Side-chain replacements in a nanobody directed at a DUF5659 protein

The target was a bacterial DUF5659 domain-containing protein, and the sequence used may represent a single domain of it. The binder was a 117-residue nanobody (VHH), numbered sequentially along its chain and not by an antibody scheme.

Target sequence: MAASSLETTDIFRGAFFMCMGGDLADIRFRTNGKQIATFSFTGEDLQKHDLAYRNGRALVNPLQFREALNHLRDILFERLRKQQSQRNEMRYDRKRKDKRHQAYSRY

Starting nanobody: QVQLVESGGGLVQPGGSLRLSCAASRSILRFLTVGWYRQAPGKERESVASHTPGGSTEYADSVKGRFTISRDNAKNTVYLQMNSLKPEDTAVYYCTTYNSALGEESWGQGTQVTVSS

In silico complex, binder last:
């Protein structure tokens, strides 16, 4: 039986789920007040993996975990960029040219 | 975006085997659902096989028992082992990936498989 689902606002917990074969299905943002991302995962045995994580018994390959965390951050950044672009378009019906935001690659 | 390059296609007699490979440009392939599609001349593109990050696989009914999708995360590569090939398997085969959180997919350029006497 089936895929289970879990949500978390903790990106490190999310990276662990990805290492265990979880699929990042969506990211939702709270729209009022502080912007908080919620990561939604589907996969098999997520509750078992979560228990191991919360009890301090989770084991991961460090390189794999780093890659998962980087992947999650890349997706989060892309979703934030799309969200900001949609807000800017709604504010500037008769727009004006802003400086391009493309110089935002960090580092 | 993940760049995907297929290889391993060719001409094979009915009943023969081929192994298609799909190399990805980035090490994140293991976190994505991957798959193979095919398109025969004059037909619509159809799903052949898929493989989730958690290891679940699905196959088109027409290939079950003959085709096997697999991946090697260390090599950043996806495979399609095709056995007991039939003329109706003749098509261009495409490797694909899908990112559920972004709703984004990537496709390779395709590799031709021809099953003929």
């Amino acid at each position: 039986m089936a895929a289970s689902s879990l949500e978390t606002t903790d990106i490190f917990r999310g990276a662990f789920f990805m290492c265990m074969g979880g699929d990042l299905a969506d990211i939702r943002f709270r729209t009022n007040g502080k912007q908080i991302a919620t990561f939604s995962f589907t996969g098999e045995d997520l509750q078992k993996h979560d228990l191991a994580y919360r009890n301090g018994r989770a084991l991961v390959n460090p390189l794999q975990f780093r890659e998962a965390l980087n992947h999650l951050r890349d997706i989060l950044f892309e979703r934030l960029r799309k969200q900001q672009s949609q807000r800017n378009e709604m504010r500037y019906d008769r727009k004006r040219k802003d400086k391009r935001h493309q110089a935002y690659s960090r580092y | 975006q993940v760049q995907l390059v297929e290889s391993g296609g060719g001409l094979v007699q009915p009943g023969g085997s081929l192994r298609l490979s799909c190399a990805a440009s980035r090490s994140i392939l293991r976190f994505l659902t991957v798959g193979w599609y095919r398109q025969a001349p004059g037909k619509e593109r159809e799903s052949v096989a898929s493989h989730t990050p958690g290891g679940s696989t699905e196959y088109a009914d027409s290939v079950k028992g003959r085709f096997t999708i697999s991946r090697d995360n260390a090599k950043n590569t996806v495979y399609l082992q095709m056995n007991s090939l039939k003329p109706e398997d003749t098509a261009v085969y495409y490797c694909t990936t899908y990112n559920s959180a972004l709703g984004e997919e990537s496709w390779g350029q395709g590799t031709q498989v021809t099953v003929s006497s």

The site combined a helical surface, formed by target M18 and residues from Q64 to R79, with a neighbouring loop at G21 and a strand from D23 to D26. In the starting design, CDR1 lay against the helical surface, CDR2 met the loop, and CDR3 spanned strand and helix.

All structures and binding outcomes were computed, and none was measured in an experiment. Each step made one or more replacements in the reference, the best nanobody up to that point, and was compared with it.

Step 1. L102R replaced a CDR3 leucine that packed against target I75, E78 and R79. The variant was predicted to bind more weakly and was set aside. It could not be placed reliably on the target, so its contacts were unknown. Losing the leucine's nonpolar packing may have outweighed any attraction to E78 in this background.

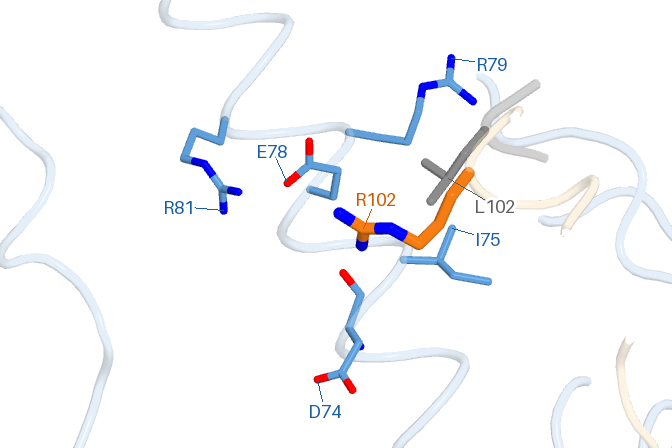
L102R overlaid on the reference pose near target I75, E78 and R79, with the old side chain gray, the new one orange and target residues blue. Only one of the repeated predictions is pictured each time, with dashes for its possible hydrogen bonds; some don't hold up in repeat predictions, and the text doesn't count them.

Step 2. In CDR1, R30 rested against target Q64 and was replaced with glutamine. R30Q was expected to be a stronger binder and became the reference. Q30 hydrogen-bonded to target Q64 and E67, and binder F31 gained packing against Q64. The shorter amide, both a donor and an acceptor, probably matched this polar patch better than arginine did.

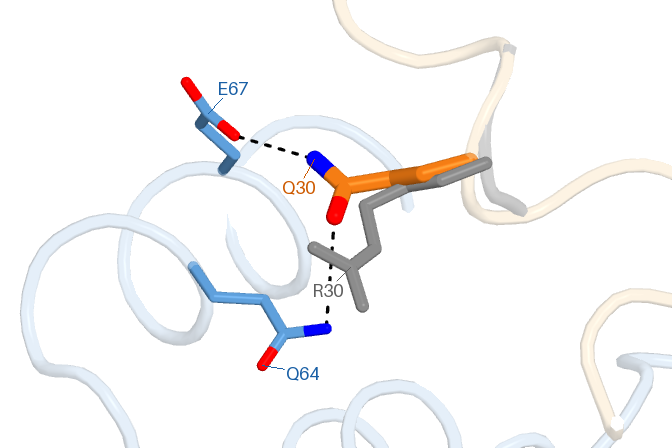
R30Q beside target Q64 and E67.

Step 3. N99Y, S100N and E104D altered CDR3 together. N99 had only grazed target H71 and I75, S100 had hydrogen-bonded to D23 and packed against A25, and E104 had formed a salt bridge with K82 while lying near the like-charged E78. Much weaker binding was predicted, and the reference stood. No dependable pose emerged. Larger side chains at 99 and 100 might have crowded the loop, but the individual effects could not be separated.

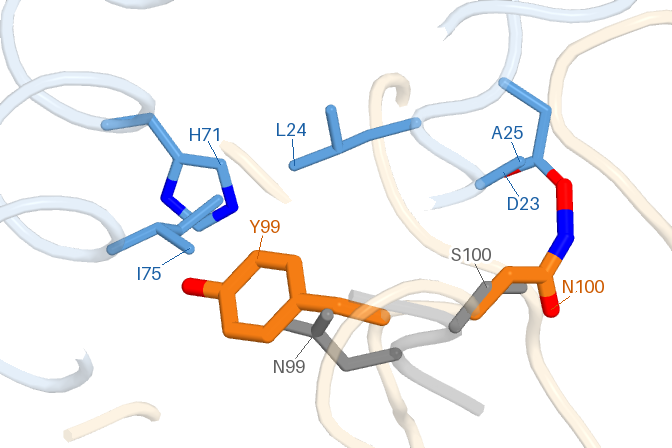
S100N and N99Y with target D23, L24, A25, H71 and I75.

Step 4. R26K, N99E and L102R were combined. Binder R26 in CDR1 had no persistent contact in this reference, N99 lay at the fringe of target H71 and I75, and L102 packed against I75, E78 and R79. The combination was predicted to bind more tightly, and all three were carried forward. E99 hydrogen-bonded to target H71 and R102 formed a salt bridge with E78, while K26 stayed unengaged. Binder E104 no longer lay close to E78, although packing was lost between F31 and target H71 and between S100 and target A25. Better charge matching plausibly contributed. Since L102R alone had fared differently in step 1, its value seemed to depend on the surrounding sequence.

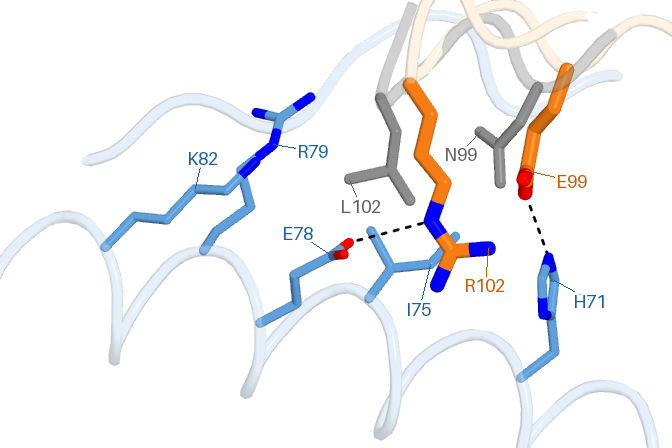
L102R and N99E near target H71, I75, E78, R79 and K82.

Step 5. F31Y, G54V and R102H touched all three CDRs. F31 had packed against target M18, Q64, E67 and A68, G54 had made a backbone-to-backbone hydrogen bond with G21, and R102 had paired with E78. This variant was expected to be a far weaker binder and was dropped. Its position on the target was unresolved. A hydroxyl in a partly nonpolar patch, a branched residue in place of glycine, or the loss of a full positive charge could each have contributed.

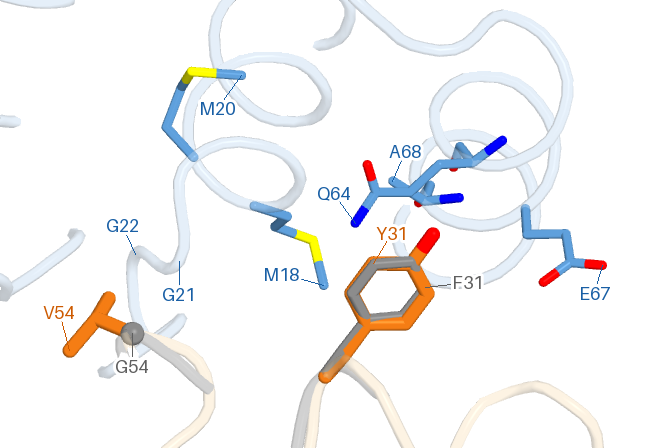
F31Y and G54V overlaid on the reference pose near target M18, G21, Q64, E67 and A68.

Step 6. Q30R was joined by S100G and A101G. Q30 had hydrogen-bonded to target E67 and S100 to D23, while CDR3 residue A101 packed against L24 and used its backbone to bond with L24 and R79. The variant was predicted to bind more weakly, leaving the reference unchanged. R30 packed against target Q64 and formed a salt bridge with E67, but binder S27 lost its bond to E67. G100 only skimmed the strand, and G101 kept just the R79 bond. Binder T33 and P53 picked up target D23, and F31 shifted from Q64 toward H71. Adjacent glycines may have loosened CDR3's hold on the strand.

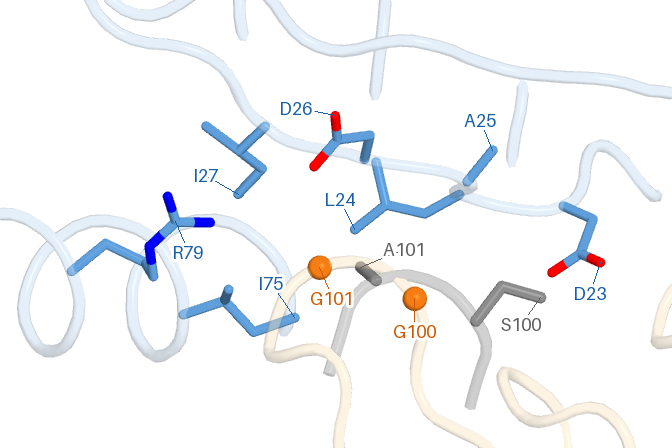
A101G and S100G beside target D23, L24, A25, D26 and R79.

Step 7. R102E reversed the charge of the residue paired with target E78. Predicted binding was much weaker, and arginine was retained. No reliable pose was obtained, but repulsion between the new carboxylate and E78 was a likely cause.

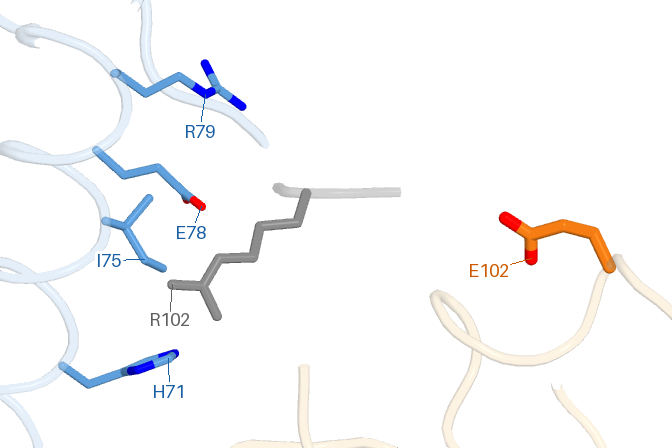
R102E overlaid on the reference pose near target H71, I75, E78 and R79.

Step 8. S27R and L29F were made in CDR1, and S100T in CDR3. S27 had hydrogen-bonded to target E67, L29 had no lasting contact, and S100 had hydrogen-bonded to D23. The result was expected to be a stronger binder and became the reference. R27 packed against target E67 and formed a salt bridge with it. T100 kept the D23 bond and added packing against A25, whereas F29 stayed unengaged. The charge pair and threonine's extra methyl group were both plausible contributors, though this step isolated neither.

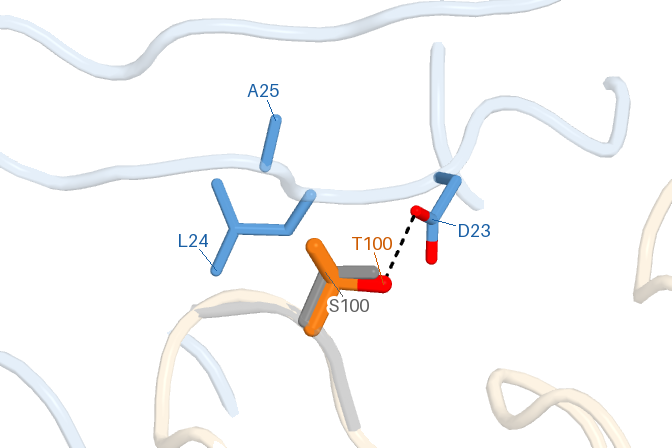
S100T with target D23, L24 and A25.

Step 9. I28Q, E99N and R102F replaced a CDR1 isoleucine packed against target H71, the glutamate hydrogen-bonded to H71, and the arginine that now lay on I75 as well as pairing with E78. The variant was predicted to bind far more weakly and was not kept. It lacked a trustworthy pose. Disturbing both partners of H71 while removing the salt bridge may have undermined the grip on the helix.

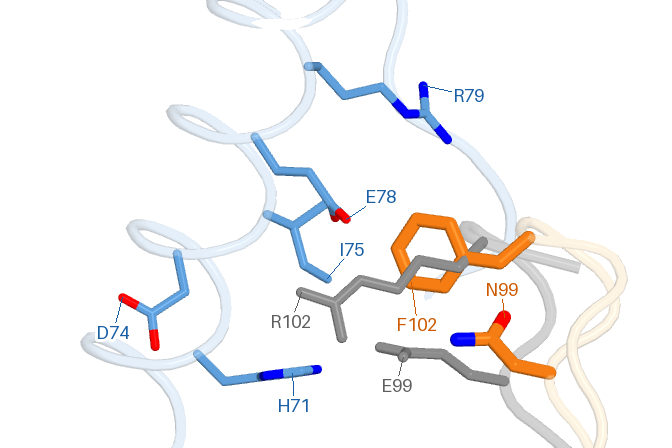
R102F and E99N overlaid on the reference pose near target H71, I75, E78 and R79.

Step 10. F31W enlarged the ring that sat against target M18, Q64, E67 and A68. A much weaker binder was expected, so phenylalanine stayed. W31 still packed against M18, E67 and A68, but exchanged Q64 for H71. Binder Q30 lost its bond to target Q64, and binder P53 lost its packing against G21. The bulkier indole may have displaced the neighbouring loops, although these modest changes did not fully explain the size of the effect.

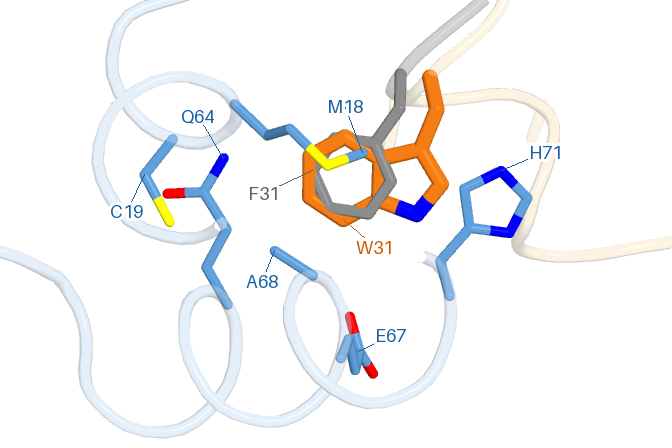
F31W among target M18, Q64, E67, A68 and H71.

Step 11. Q30R, this time alone, replaced the glutamine hydrogen-bonded to target Q64 and E67. It was predicted to bind more weakly and was discarded. R30 merely packed against Q64. In agreement with step 2, the amide's hydrogen bonds appeared more useful here than a positive charge.

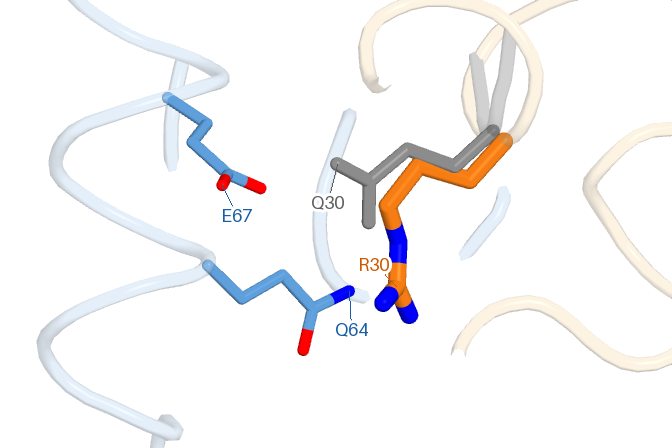
Q30R beside target Q64 and E67.

Step 12. I28H, Q30Y and G54N changed CDR1 and CDR2. I28 had rested on target H71, Q30 had bonded to Q64 and E67, and G54 had bonded to the G21 backbone. Binding was predicted to be far weaker, and none was adopted. With no well-defined pose, the cause remained uncertain, although rings at 28 and 30 may have fitted poorly against the helix.

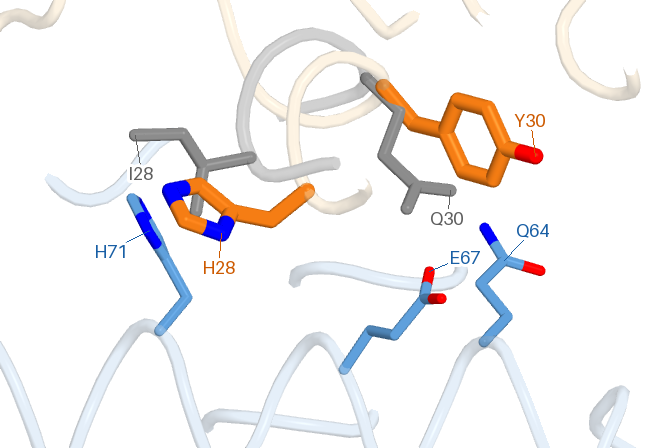
I28H and Q30Y near target Q64, E67 and H71.

Step 13. R27Q put a neutral amide in place of the arginine that packed against target E67 and formed a salt bridge with it. The variant was expected to be a much weaker binder, and R27 was kept. Q27 preserved the packing without the salt bridge, and binder Q30 also lost its bond to E67. This single replacement suggested that the charge mattered in this reference, perhaps partly by holding CDR1 in position.

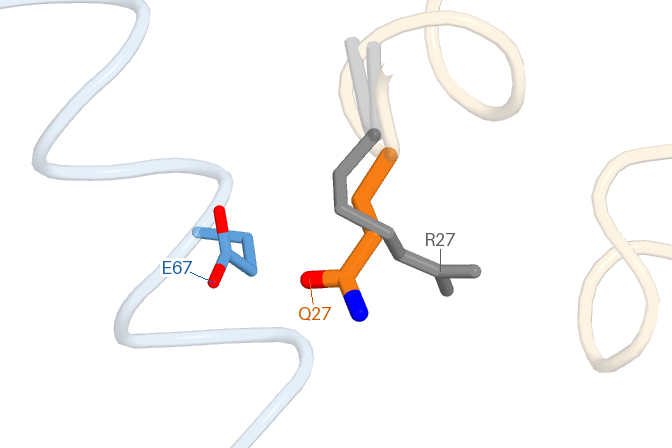
R27Q next to target E67.

Step 14. T100G, A101G and R102F replaced consecutive CDR3 residues. T100 had engaged target D23 and A25, A101 had packed along L24, A25 and D26 with backbone bonds to L24 and R79, and R102 had contacted I75 and E78. Far weaker binding was predicted, and the reference was unchanged. The nanobody could not be positioned with confidence, possibly because CDR3 had lost side-chain contacts with both strand and helix.

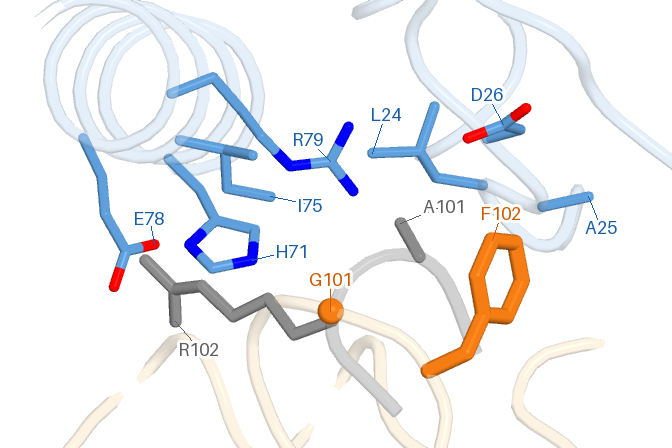
A101G and R102F overlaid on the reference pose near target L24, A25, D26, I75, E78 and R79.

Step 15. T100Y replaced the threonine that hydrogen-bonded to target D23 and packed against A25. This variant was expected to be a weaker binder and was set aside. Y100 only brushed L24 and A25 and made no bond to D23. A hydroxyl close to the backbone, as in serine or threonine, seemed better placed to reach the aspartate.

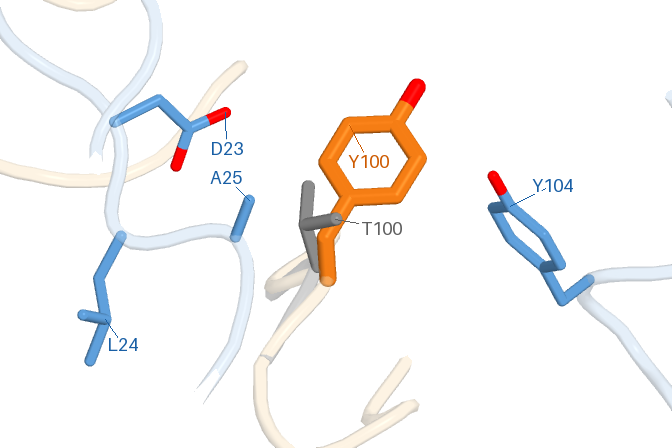
T100Y with target D23, L24, A25 and Y104.

Step 16. Q30S shortened the side chain that bonded to target Q64 and E67. The variant was predicted to bind more weakly, so glutamine remained. S30 made no persistent contact, probably because it was too short to reach either partner.

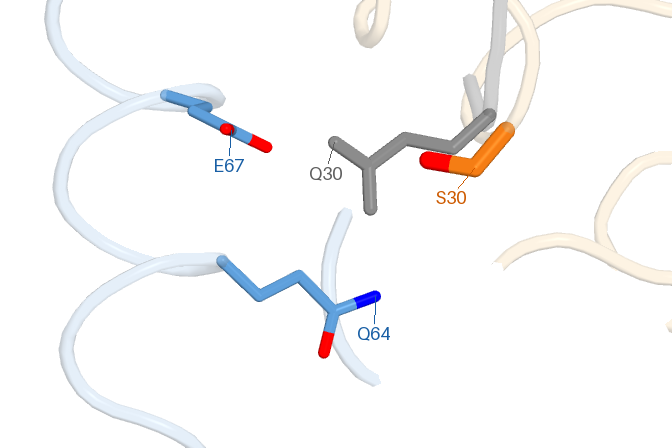
Q30S near target Q64 and E67.

Step 17. R27Y, F31Y and R102W introduced aromatic side chains in place of the arginine paired with target E67, the phenylalanine against M18, Q64, E67 and A68, and the arginine on I75 and E78. A far weaker binder was expected, and the variant was dropped. No reliable pose was found. Removing both arginines' salt bridges was a plausible cause, consistent with steps 7 and 13, but added bulk could also have contributed.

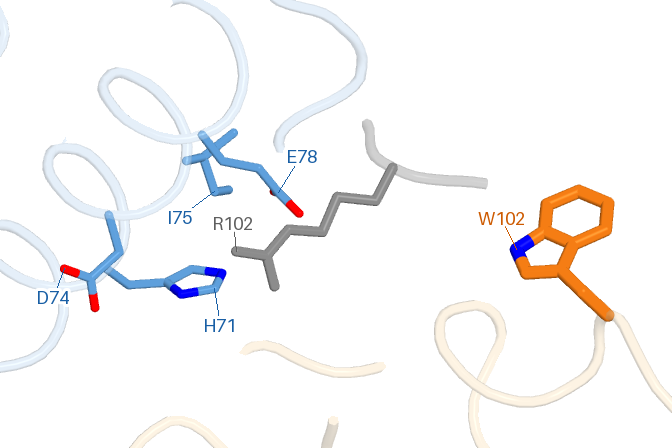
R102W overlaid on the reference pose near target H71, D74, I75 and E78.

Step 18. G54R added a long, charged side chain to the CDR2 glycine whose backbone bonded to target G21. It was predicted to bind more weakly, and glycine was retained. R54 packed against target M20 and G21, hydrogen-bonded to the E44 backbone and formed a salt bridge with D45. However, the backbone bond to G21 disappeared, as did binder P53's packing there and binder Q30's bond to target Q64. The new contacts apparently did not compensate for the loop's lost fit.

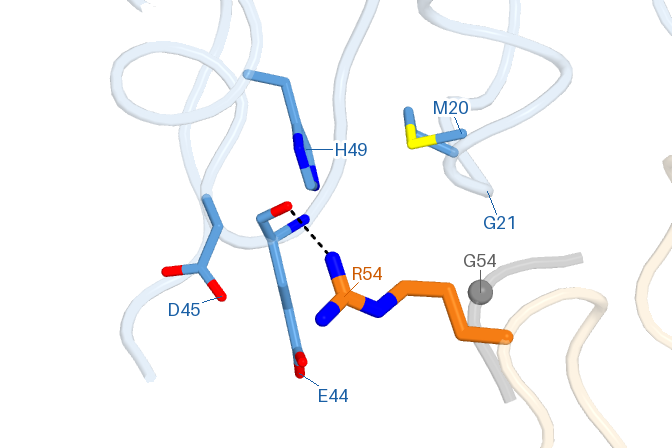
G54R near target M20, G21, E44 and D45.

The best design overall was the reference established in step 8, carrying R26K, S27R, L29F, R30Q, N99E, S100T and L102R. It was predicted to bind far more tightly than the starting nanobody, and its interface was modelled with confidence.

Final nanobody: QVQLVESGGGLVQPGGSLRLSCAASKRIFQFLTVGWYRQAPGKERESVASHTPGGSTEYADSVKGRFTISRDNAKNTVYLQMNSLKPEDTAVYYCTTYETARGEESWGQGTQVTVSS

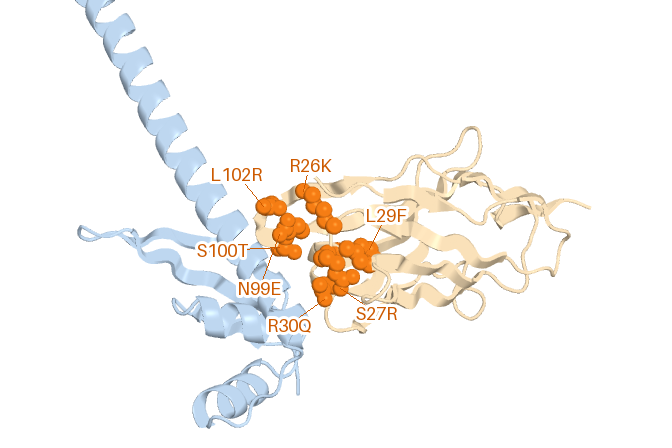
The final complex, with the target pale blue, the binder pale orange and side chains that differ from the start shown as orange spheres.

Along the target's helical surface, the predictions favored arginine at binder position 27 for E67, glutamine at 30 for Q64 and E67, and phenylalanine at 31 against M18 and A68. They also favored arginine at 102 for E78, although only once other replacements were present. Binder I28 and E99 supplied packing and a hydrogen bond to target H71, but neither was varied alone. Binder K26 and F29 made no steady contact, and their value was not established.

At the target's loop and strand, the predictions favored small residues and close backbone contact: binder G54 with P53 beside G21, a short hydroxyl-bearing residue such as threonine at 100 for D23, and A101 along L24. Single replacements argued against glutamine at 27, arginine or serine at 30, tryptophan at 31, arginine at 54, tyrosine at 100 and a negative charge at 102. Glycines at 100 and 101 and aromatic rings at 102 were disfavored too, though they were tried only in combinations.